Interviewer: A methionine stands out on one of the target's helices, with two valines and a tyrosine from an 80-residue minibinder gathered against it. The target is putative comE operon protein 2, from unclassified Clostridia.

Target sequence: MSEGEFYLMKKIDRAKTQRPSWDEYFMAITEMVATRSTCLRRKVGAVLVLDNRILATGYNGSPSGLKHCEEVGCIRQEREIESGRDLHLCRGAHAEANLITQCAKFGIRAEGSTLYVNTSPCSLCMKLLVNVGIKKIVYRELYQDKLALEIAEEAGIEMKKFIEED

Starting binder: DLEEILEEMIEELTEDAQRIAREGPPKKEERERIEASLDAAEAFLVALVEQFFNYGEADRLMVNRYRMIQELKEFLEENR

This is the structural model for those sequences.
């Protein structure tokens, strides 16, 4: 066995046998949910958890019953619009918003829960998360939105960046 | 059995990665085949996992398999 092969197999064996923490588990599920996104620019997933039970999921994309961006195209991508600009031209709903509307549609109480999201919420979504009673947000990548962070702090929402353990 | 099929896919991909580690980066055609197989394994796993989202149970085996697939994808990218 070559040195490189030995190192690879050590990583694979660790991934196969290492018991994931709860944050590792739910963030992995969040990434899997994000693969369902129909967004041509960035795939975002969201998972709502209470008492280690998944209550709701969401991913960014066109509202239910509408054509997906894969079918009709994306104006922001076609015009090469920078991330965060001209969001009103986007047909899709954010993962967090789709998760919250799932809660509303199916009568799921979000109060006191933890949100896992691979990109931290924008200020628009953060306002909704405050109103439904989210207690904690675990995120992989920080979306630069100063107002979102200020809203979370004022509301007492814990923001935790997910960092892979070695 | 669907889970058995996934395990066989991951085992074959692991063997491909072991060969690359011993022999160096693959030629374009072999690389494209392995990449397609990795994408298929990931899509298959995601479809299986979606059956469990509404039960609220932790299935660590499926998460571990997802992490194995991600390690294999990272290895292949590092050995272009």
């Amino acid at each position: 066995m070559s040195e490189g092969e030995f190192y690879l197999m050590k990583k694979i064996d660790r991934a196969k046998t290492q018991r994931p923490s709860w944050d590792e588990y739910f963030m992995a599920i969040t990434e899997m949910v994000a693969t369902r996104s129909t967004c041509l620019r960035r795939k975002v997933g969201a998972v709502l958890v209470l008492d280690n039970r998944i209550l709701a999921t969401g991913y960014n994309g066109s509202p239910s019953g509408l054509k997906h961006c894969e079918e009709v195209g994306c104006i922001r991508q076609e015009r090469e619009i920078e991330s965060g600009r001209d969001l009103h031209l986007c047909r899709g709903a954010h993962a967090e918003a789709n998760l919250i509307t799932q809660c509303a549609k199916f009568g799921i109480r979000a109060e006191g829960s933890t949100l896992y999201v691979n990109t931290s919420p924008c200020s628009l979504c953060m306002k909704l998360l405050v109103n439904v009673g989210i207690k904690k947000i675990v995120y992989r990548e920080l979306y630069q939105d100063k107002l979102a962070l200020e809203i979370a702090e004022e509301a007492g929402i814990e923001m935790k960046k997910f960092i892979e353990e070695d | 059995d669907l889970e058995e099929i996934l395990e066989e896919m991951i085992e074959e991909l692991t063997e491909d990665a072991q060969r690359i580690a011993r022999e160096g980066p693959p030629k374009k055609e072999e690389r494209e085949r392995i990449e397609a197989s990795l994408d298929a394994a990931e899509a298959f796993l995601v479809a299986l996992v979606e059956q469990f989202f509404n039960y609220g149970e932790a299935d660590r085996l499926m998460v571990n398999r997802y992490r194995m697939i991600q390690e294999l994808k990272e290895f292949l990218e590092e050995n272009r």

Designer: That is the target's Met32. Every structure and binding effect we discuss is computed, and none is measured. Each mutant carries swaps in the binder and is compared with the parent sequence, the best design so far.

Interviewer: Binder Glu50 forms a salt bridge with target Arg36, and Met68 rests on target Ala15 and Lys16. Is Glu50Gln/Met68Gln predicted to bind worse?

Designer: Yes, far worse, with no reliable pose. Losing a charge pair or making a greasy contact polar could each be responsible.

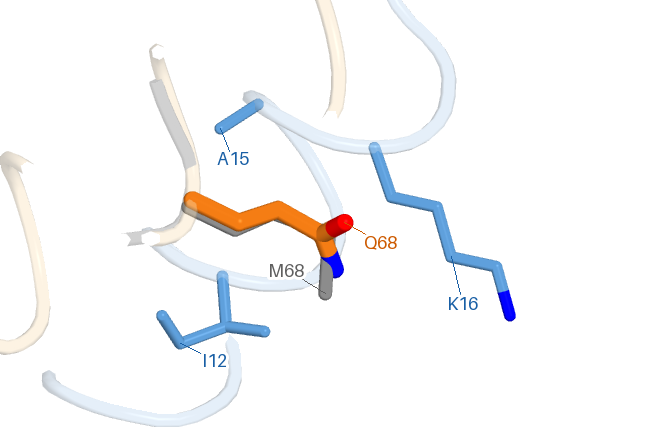
Met68Gln beside target Ile12, Ala15 and Lys16, with the old side chain gray, the new one orange and target residues blue. Dashes in these pictures mark polar contacts in a single prediction; the discussion ignores those that don't recur across predictions.

Interviewer: Arg22 packs against target Glu5 and pairs with its charge, while Glu71 grazes target Lys11, Ile12 and Ala15. Should I expect Arg22Asn/Glu71Asn to leave binding intact?

Designer: Expect a large change for the worse. No clear pose emerges. Short, neutral asparagines may fall short of these partners, though neither swap is isolated.

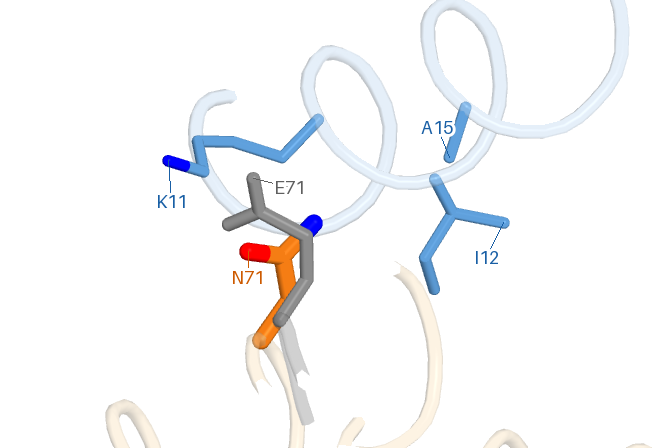
Glu71Asn near target Lys11, Ile12 and Ala15.

Interviewer: Ala21 touches target Glu5. Asn64 lies against target Lys16 and hydrogen-bonds to its backbone. Estimate what Ala21Val/Asn64Ser does to binding.

Designer: It likely impairs it severely, and the binder finds no settled position. Valine may crowd its spot, or serine may miss the backbone.

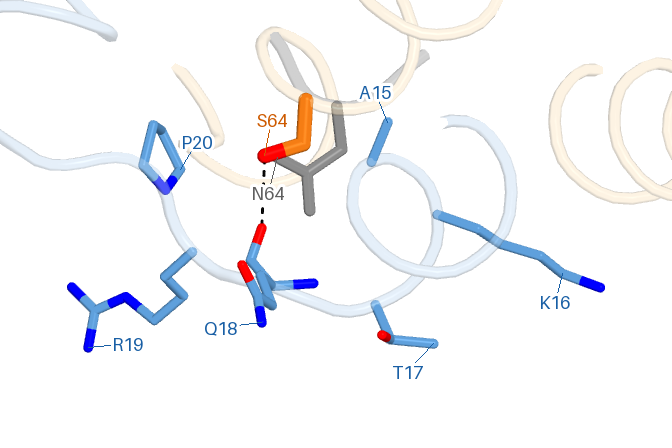
Asn64Ser by the target stretch from Ala15 to Pro20.

Interviewer: Val63 nestles among target Pro20, Tyr25 and Ala28. Is Val63Gln a predicted improvement?

Designer: No, a big step backward, without a dependable pose. This lone swap suggests that the nonpolar hollow tolerates a longer, polar side chain poorly.

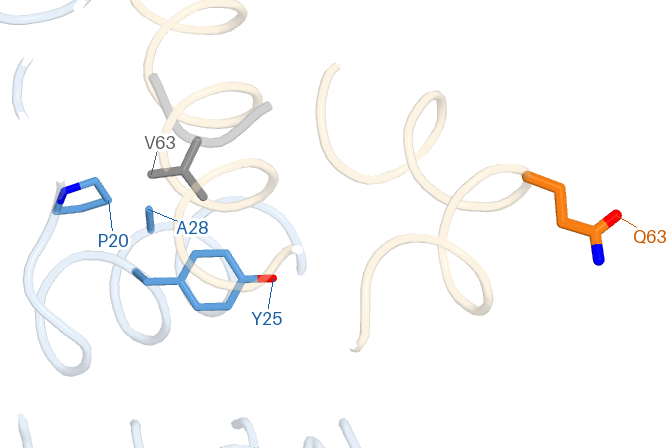
Val63Gln laid onto the parent's pose, with target Pro20, Tyr25 and Ala28.

Interviewer: Leu72 contacts target Ile12, and Phe75 contacts target Leu8. Is Leu72Tyr/Phe75Met going to bind worse?

Designer: Yes, much worse in the prediction, and its placement is uncertain. Both side chains keep some hydrophobic character, so shape may be the problem.

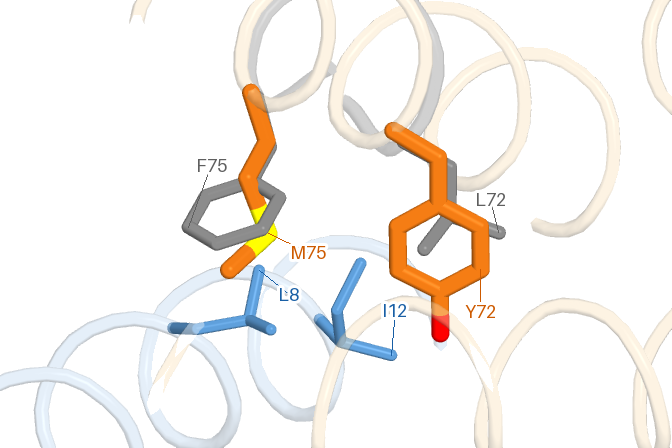
Leu72Tyr/Phe75Met laid onto the parent's pose, with target Leu8 and Ile12.

Interviewer: Asp59, in a binder loop, only brushes target Tyr25. Should I expect Asp59Glu to change binding?

Designer: Yes, the model has it changing greatly for the worse, with no trustworthy pose. So faint a contact doesn't explain that.

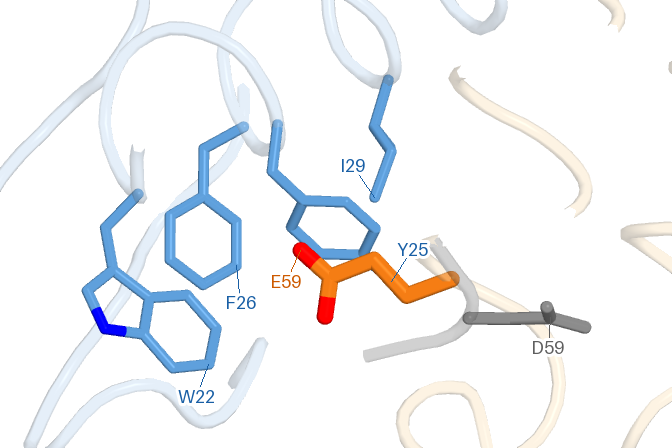
Asp59Glu laid onto the parent's pose, near target Trp22, Tyr25, Phe26 and Ile29.

Interviewer: Phe53 just reaches target Ile54, and Phe75 sits on target Leu8. What is your estimate for Phe53Met/Phe75Trp?

Designer: It likely impairs binding badly, leaving the pose unresolved. Both replacements of Phe75 fare poorly, but each has a companion swap that may be to blame.

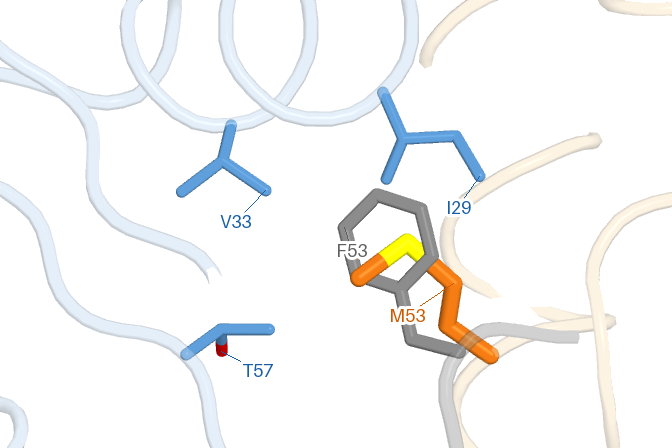
Phe53Met near target Ile29, Val33 and Thr57.

Interviewer: Gln18 hydrogen-bonds to target Glu5 and leans on it and Met9. Arg60 lies on target Arg19 and Pro20, close to a like charge. Does Gln18Met/Arg60Lys improve on the parent sequence?

Designer: No, it is predicted to fall far behind, with no convincing pose. Methionine cannot donate that hydrogen bond, and lysine keeps the potential repulsion.

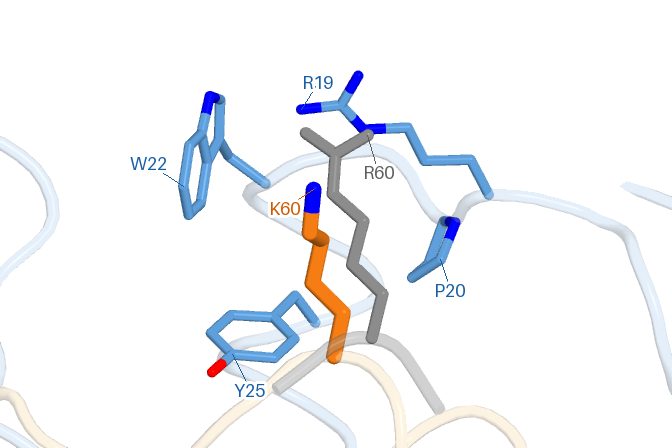
Arg60Lys near target Arg19, Pro20, Trp22 and Tyr25.

Interviewer: Leu72Phe changes only the leucine against target Ile12. Will it bind worse?

Designer: Yes, the computed loss is large, and no firm pose remains. Together with the tyrosine mutant, this suggests an aromatic ring fits poorly here.

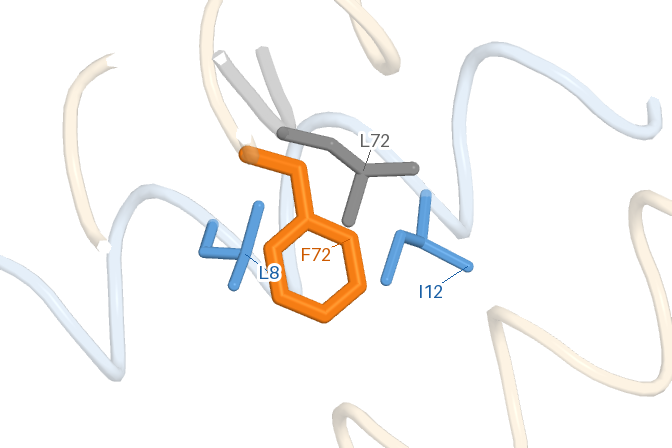
Leu72Phe beside target Leu8 and Ile12.

Interviewer: Glu71 hardly meets target Lys11, Ile12 and Ala15. Should I expect Glu71Ile to leave binding intact?

Designer: Expect a change for the better, making this the parent sequence. Ile71 packs against target Ile12 and Lys11, whose side chain has a long hydrocarbon stem. Binder Asn64 also gains contact with target Ala15, and Met68 with target Ile12. Isoleucine probably completes a hydrophobic patch that polar side chains cannot.

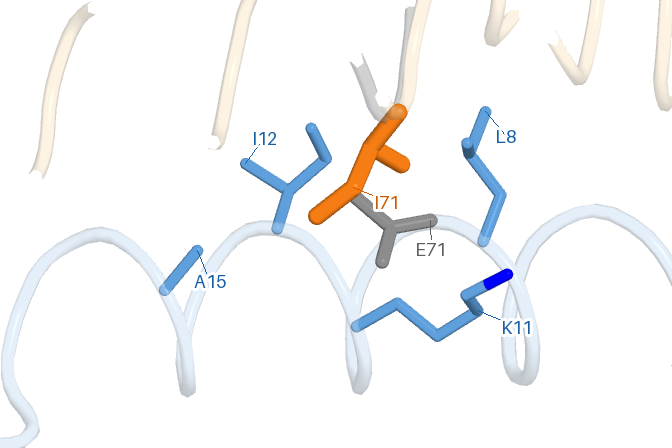
Glu71Ile among target Leu8, Lys11, Ile12 and Ala15.

Interviewer: Arg22 has its salt bridge to target Glu5, and Tyr66 now lies on target Glu31 and Met32. Estimate the effect of Arg22Lys/Tyr66Trp.

Designer: It likely improves binding, and both swaps carry forward. Trp66 keeps those contacts and extends to target Ala28. Lys22 only skims target Ser2 and Glu5, and binder Glu50 loses some packing against target Arg36. The broader ring may outweigh these losses, though its effect isn't isolated.

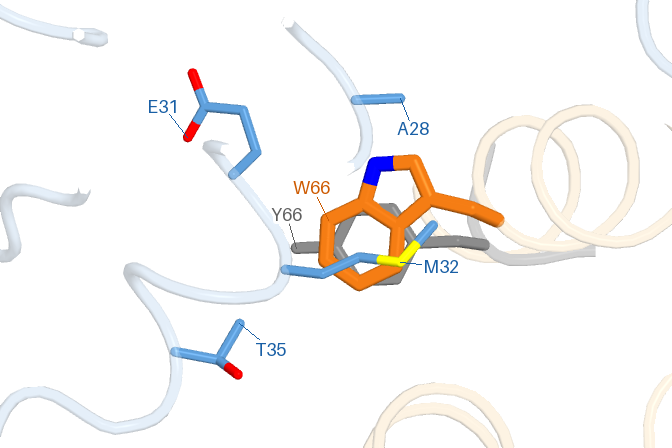
Tyr66Trp against target Ala28, Glu31, Met32 and Thr35.

Interviewer: Loop residue Glu57 lightly touches target Tyr25 and Arg53, while Arg60 still lies on target Arg19 and Pro20. Is Glu57Gln/Arg60Tyr an improvement?

Designer: Yes, a predicted improvement, and it becomes the parent sequence. Gln57 settles onto target Tyr25, Tyr60 covers target Arg19 and Pro20, and binder Phe53 gains target Ile29 and Val33. Tyrosine plausibly preserves packing while removing the repulsion, but either swap may contribute.

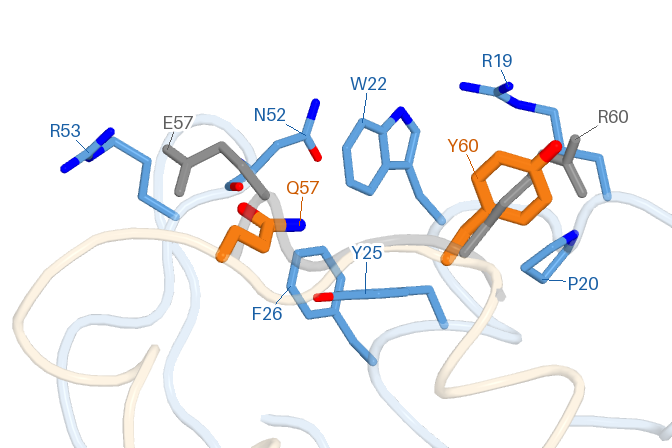
Glu57Gln/Arg60Tyr near target Arg19, Pro20, Tyr25 and Arg53.

Interviewer: Leu45 now rests on target Met32. Asn64 touches target Ala15 and Lys16, keeping its hydrogen bond to the backbone. Is Leu45Ser/Asn64Ile going to bind worse?

Designer: Yes, far worse by prediction. Ser45 makes no lasting target contact, and Ile64 retains only packing on target Lys16. Binder Arg67 gains hydrogen bonds to the target backbone at Ala15 and Gln18, apparently too little to offset uncovering the methionine and losing the asparagine's bond.

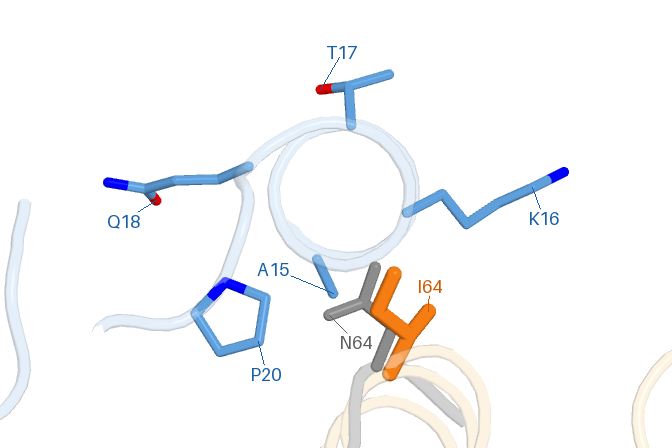
Asn64Ile near target Ala15, Lys16, Gln18 and Pro20.

Interviewer: Val49 sits on target Met32, and Gln57 on target Tyr25. Should I expect Val49Ile/Gln57Leu to change binding?

Designer: Yes, expect it to weaken. Ile49 still meets the methionine, but Leu57 scarcely reaches the tyrosine, and binder Phe53 loses target Val33. The greasier pair seems to fit less closely.

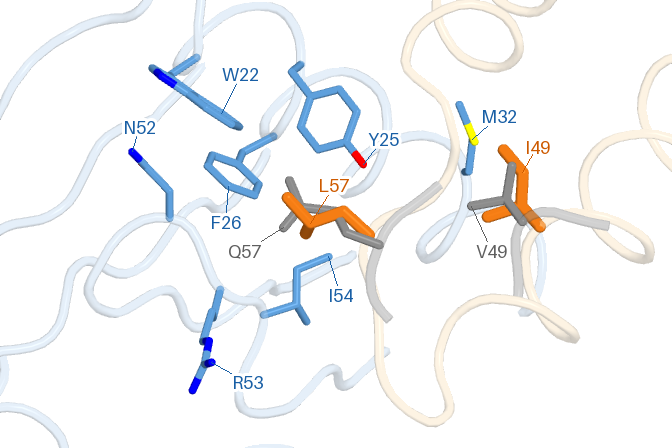
Val49Ile/Gln57Leu near target Tyr25, Met32, Arg53 and Ile54.

Interviewer: Gln18 hydrogen-bonds to target Glu5 and packs on it and Met9, while Leu45 contacts target Met32. Your estimate for Gln18Val/Leu45Met?

Designer: It likely impairs binding. Both new residues keep the packing, and binder Lys22 gains a salt bridge to target Glu5, but the glutamine's hydrogen bond disappears. That loss would also fit the earlier Gln18Met mutant, although neither isolates it.

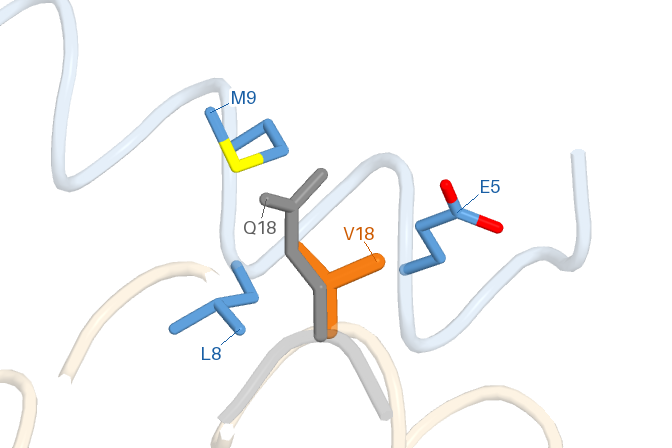
Gln18Val beside target Glu5, Leu8 and Met9.

Interviewer: Which design comes out best?

Designer: The one carrying Arg22Lys/Glu57Gln/Arg60Tyr/Tyr66Trp/Glu71Ile. It is predicted to bind far better than the starting design, with a well-defined interface.

Final binder: DLEEILEEMIEELTEDAQRIAKEGPPKKEERERIEASLDAAEAFLVALVEQFFNYGQADYLMVNRWRMIQILKEFLEENR

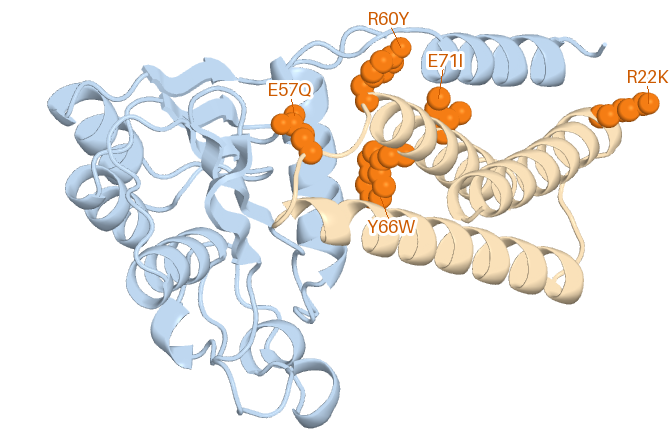
The final complex, with the target pale blue, the binder pale orange and side chains that differ from the start as orange spheres.

Interviewer: What does this target want from a binder?

Designer: The predictions favor close-fitting hydrophobic cover. Binder Leu45, Val46, Val49 and Trp66 surround target Met32, and Phe53 lies over target Ile29 and Val33. Binder Met68, Ile71 and Leu72 cover target Ile12, with Phe75 on target Leu8. Compact Val63 suits the hollow by target Pro20 and Tyr25, flanked by the binder's neutral Gln57 and aromatic Tyr60.

The favored design also keeps polar anchors: binder Gln18 to target Glu5, Glu50 to target Arg36, and Asn64 to the backbone of target Lys16. Support for these comes from paired swaps, so it is less direct. The predictions argue against glutamine at binder position 63, an aromatic ring at 72, lengthening Asp59 and, more tentatively, placing a positive charge beside target Arg19.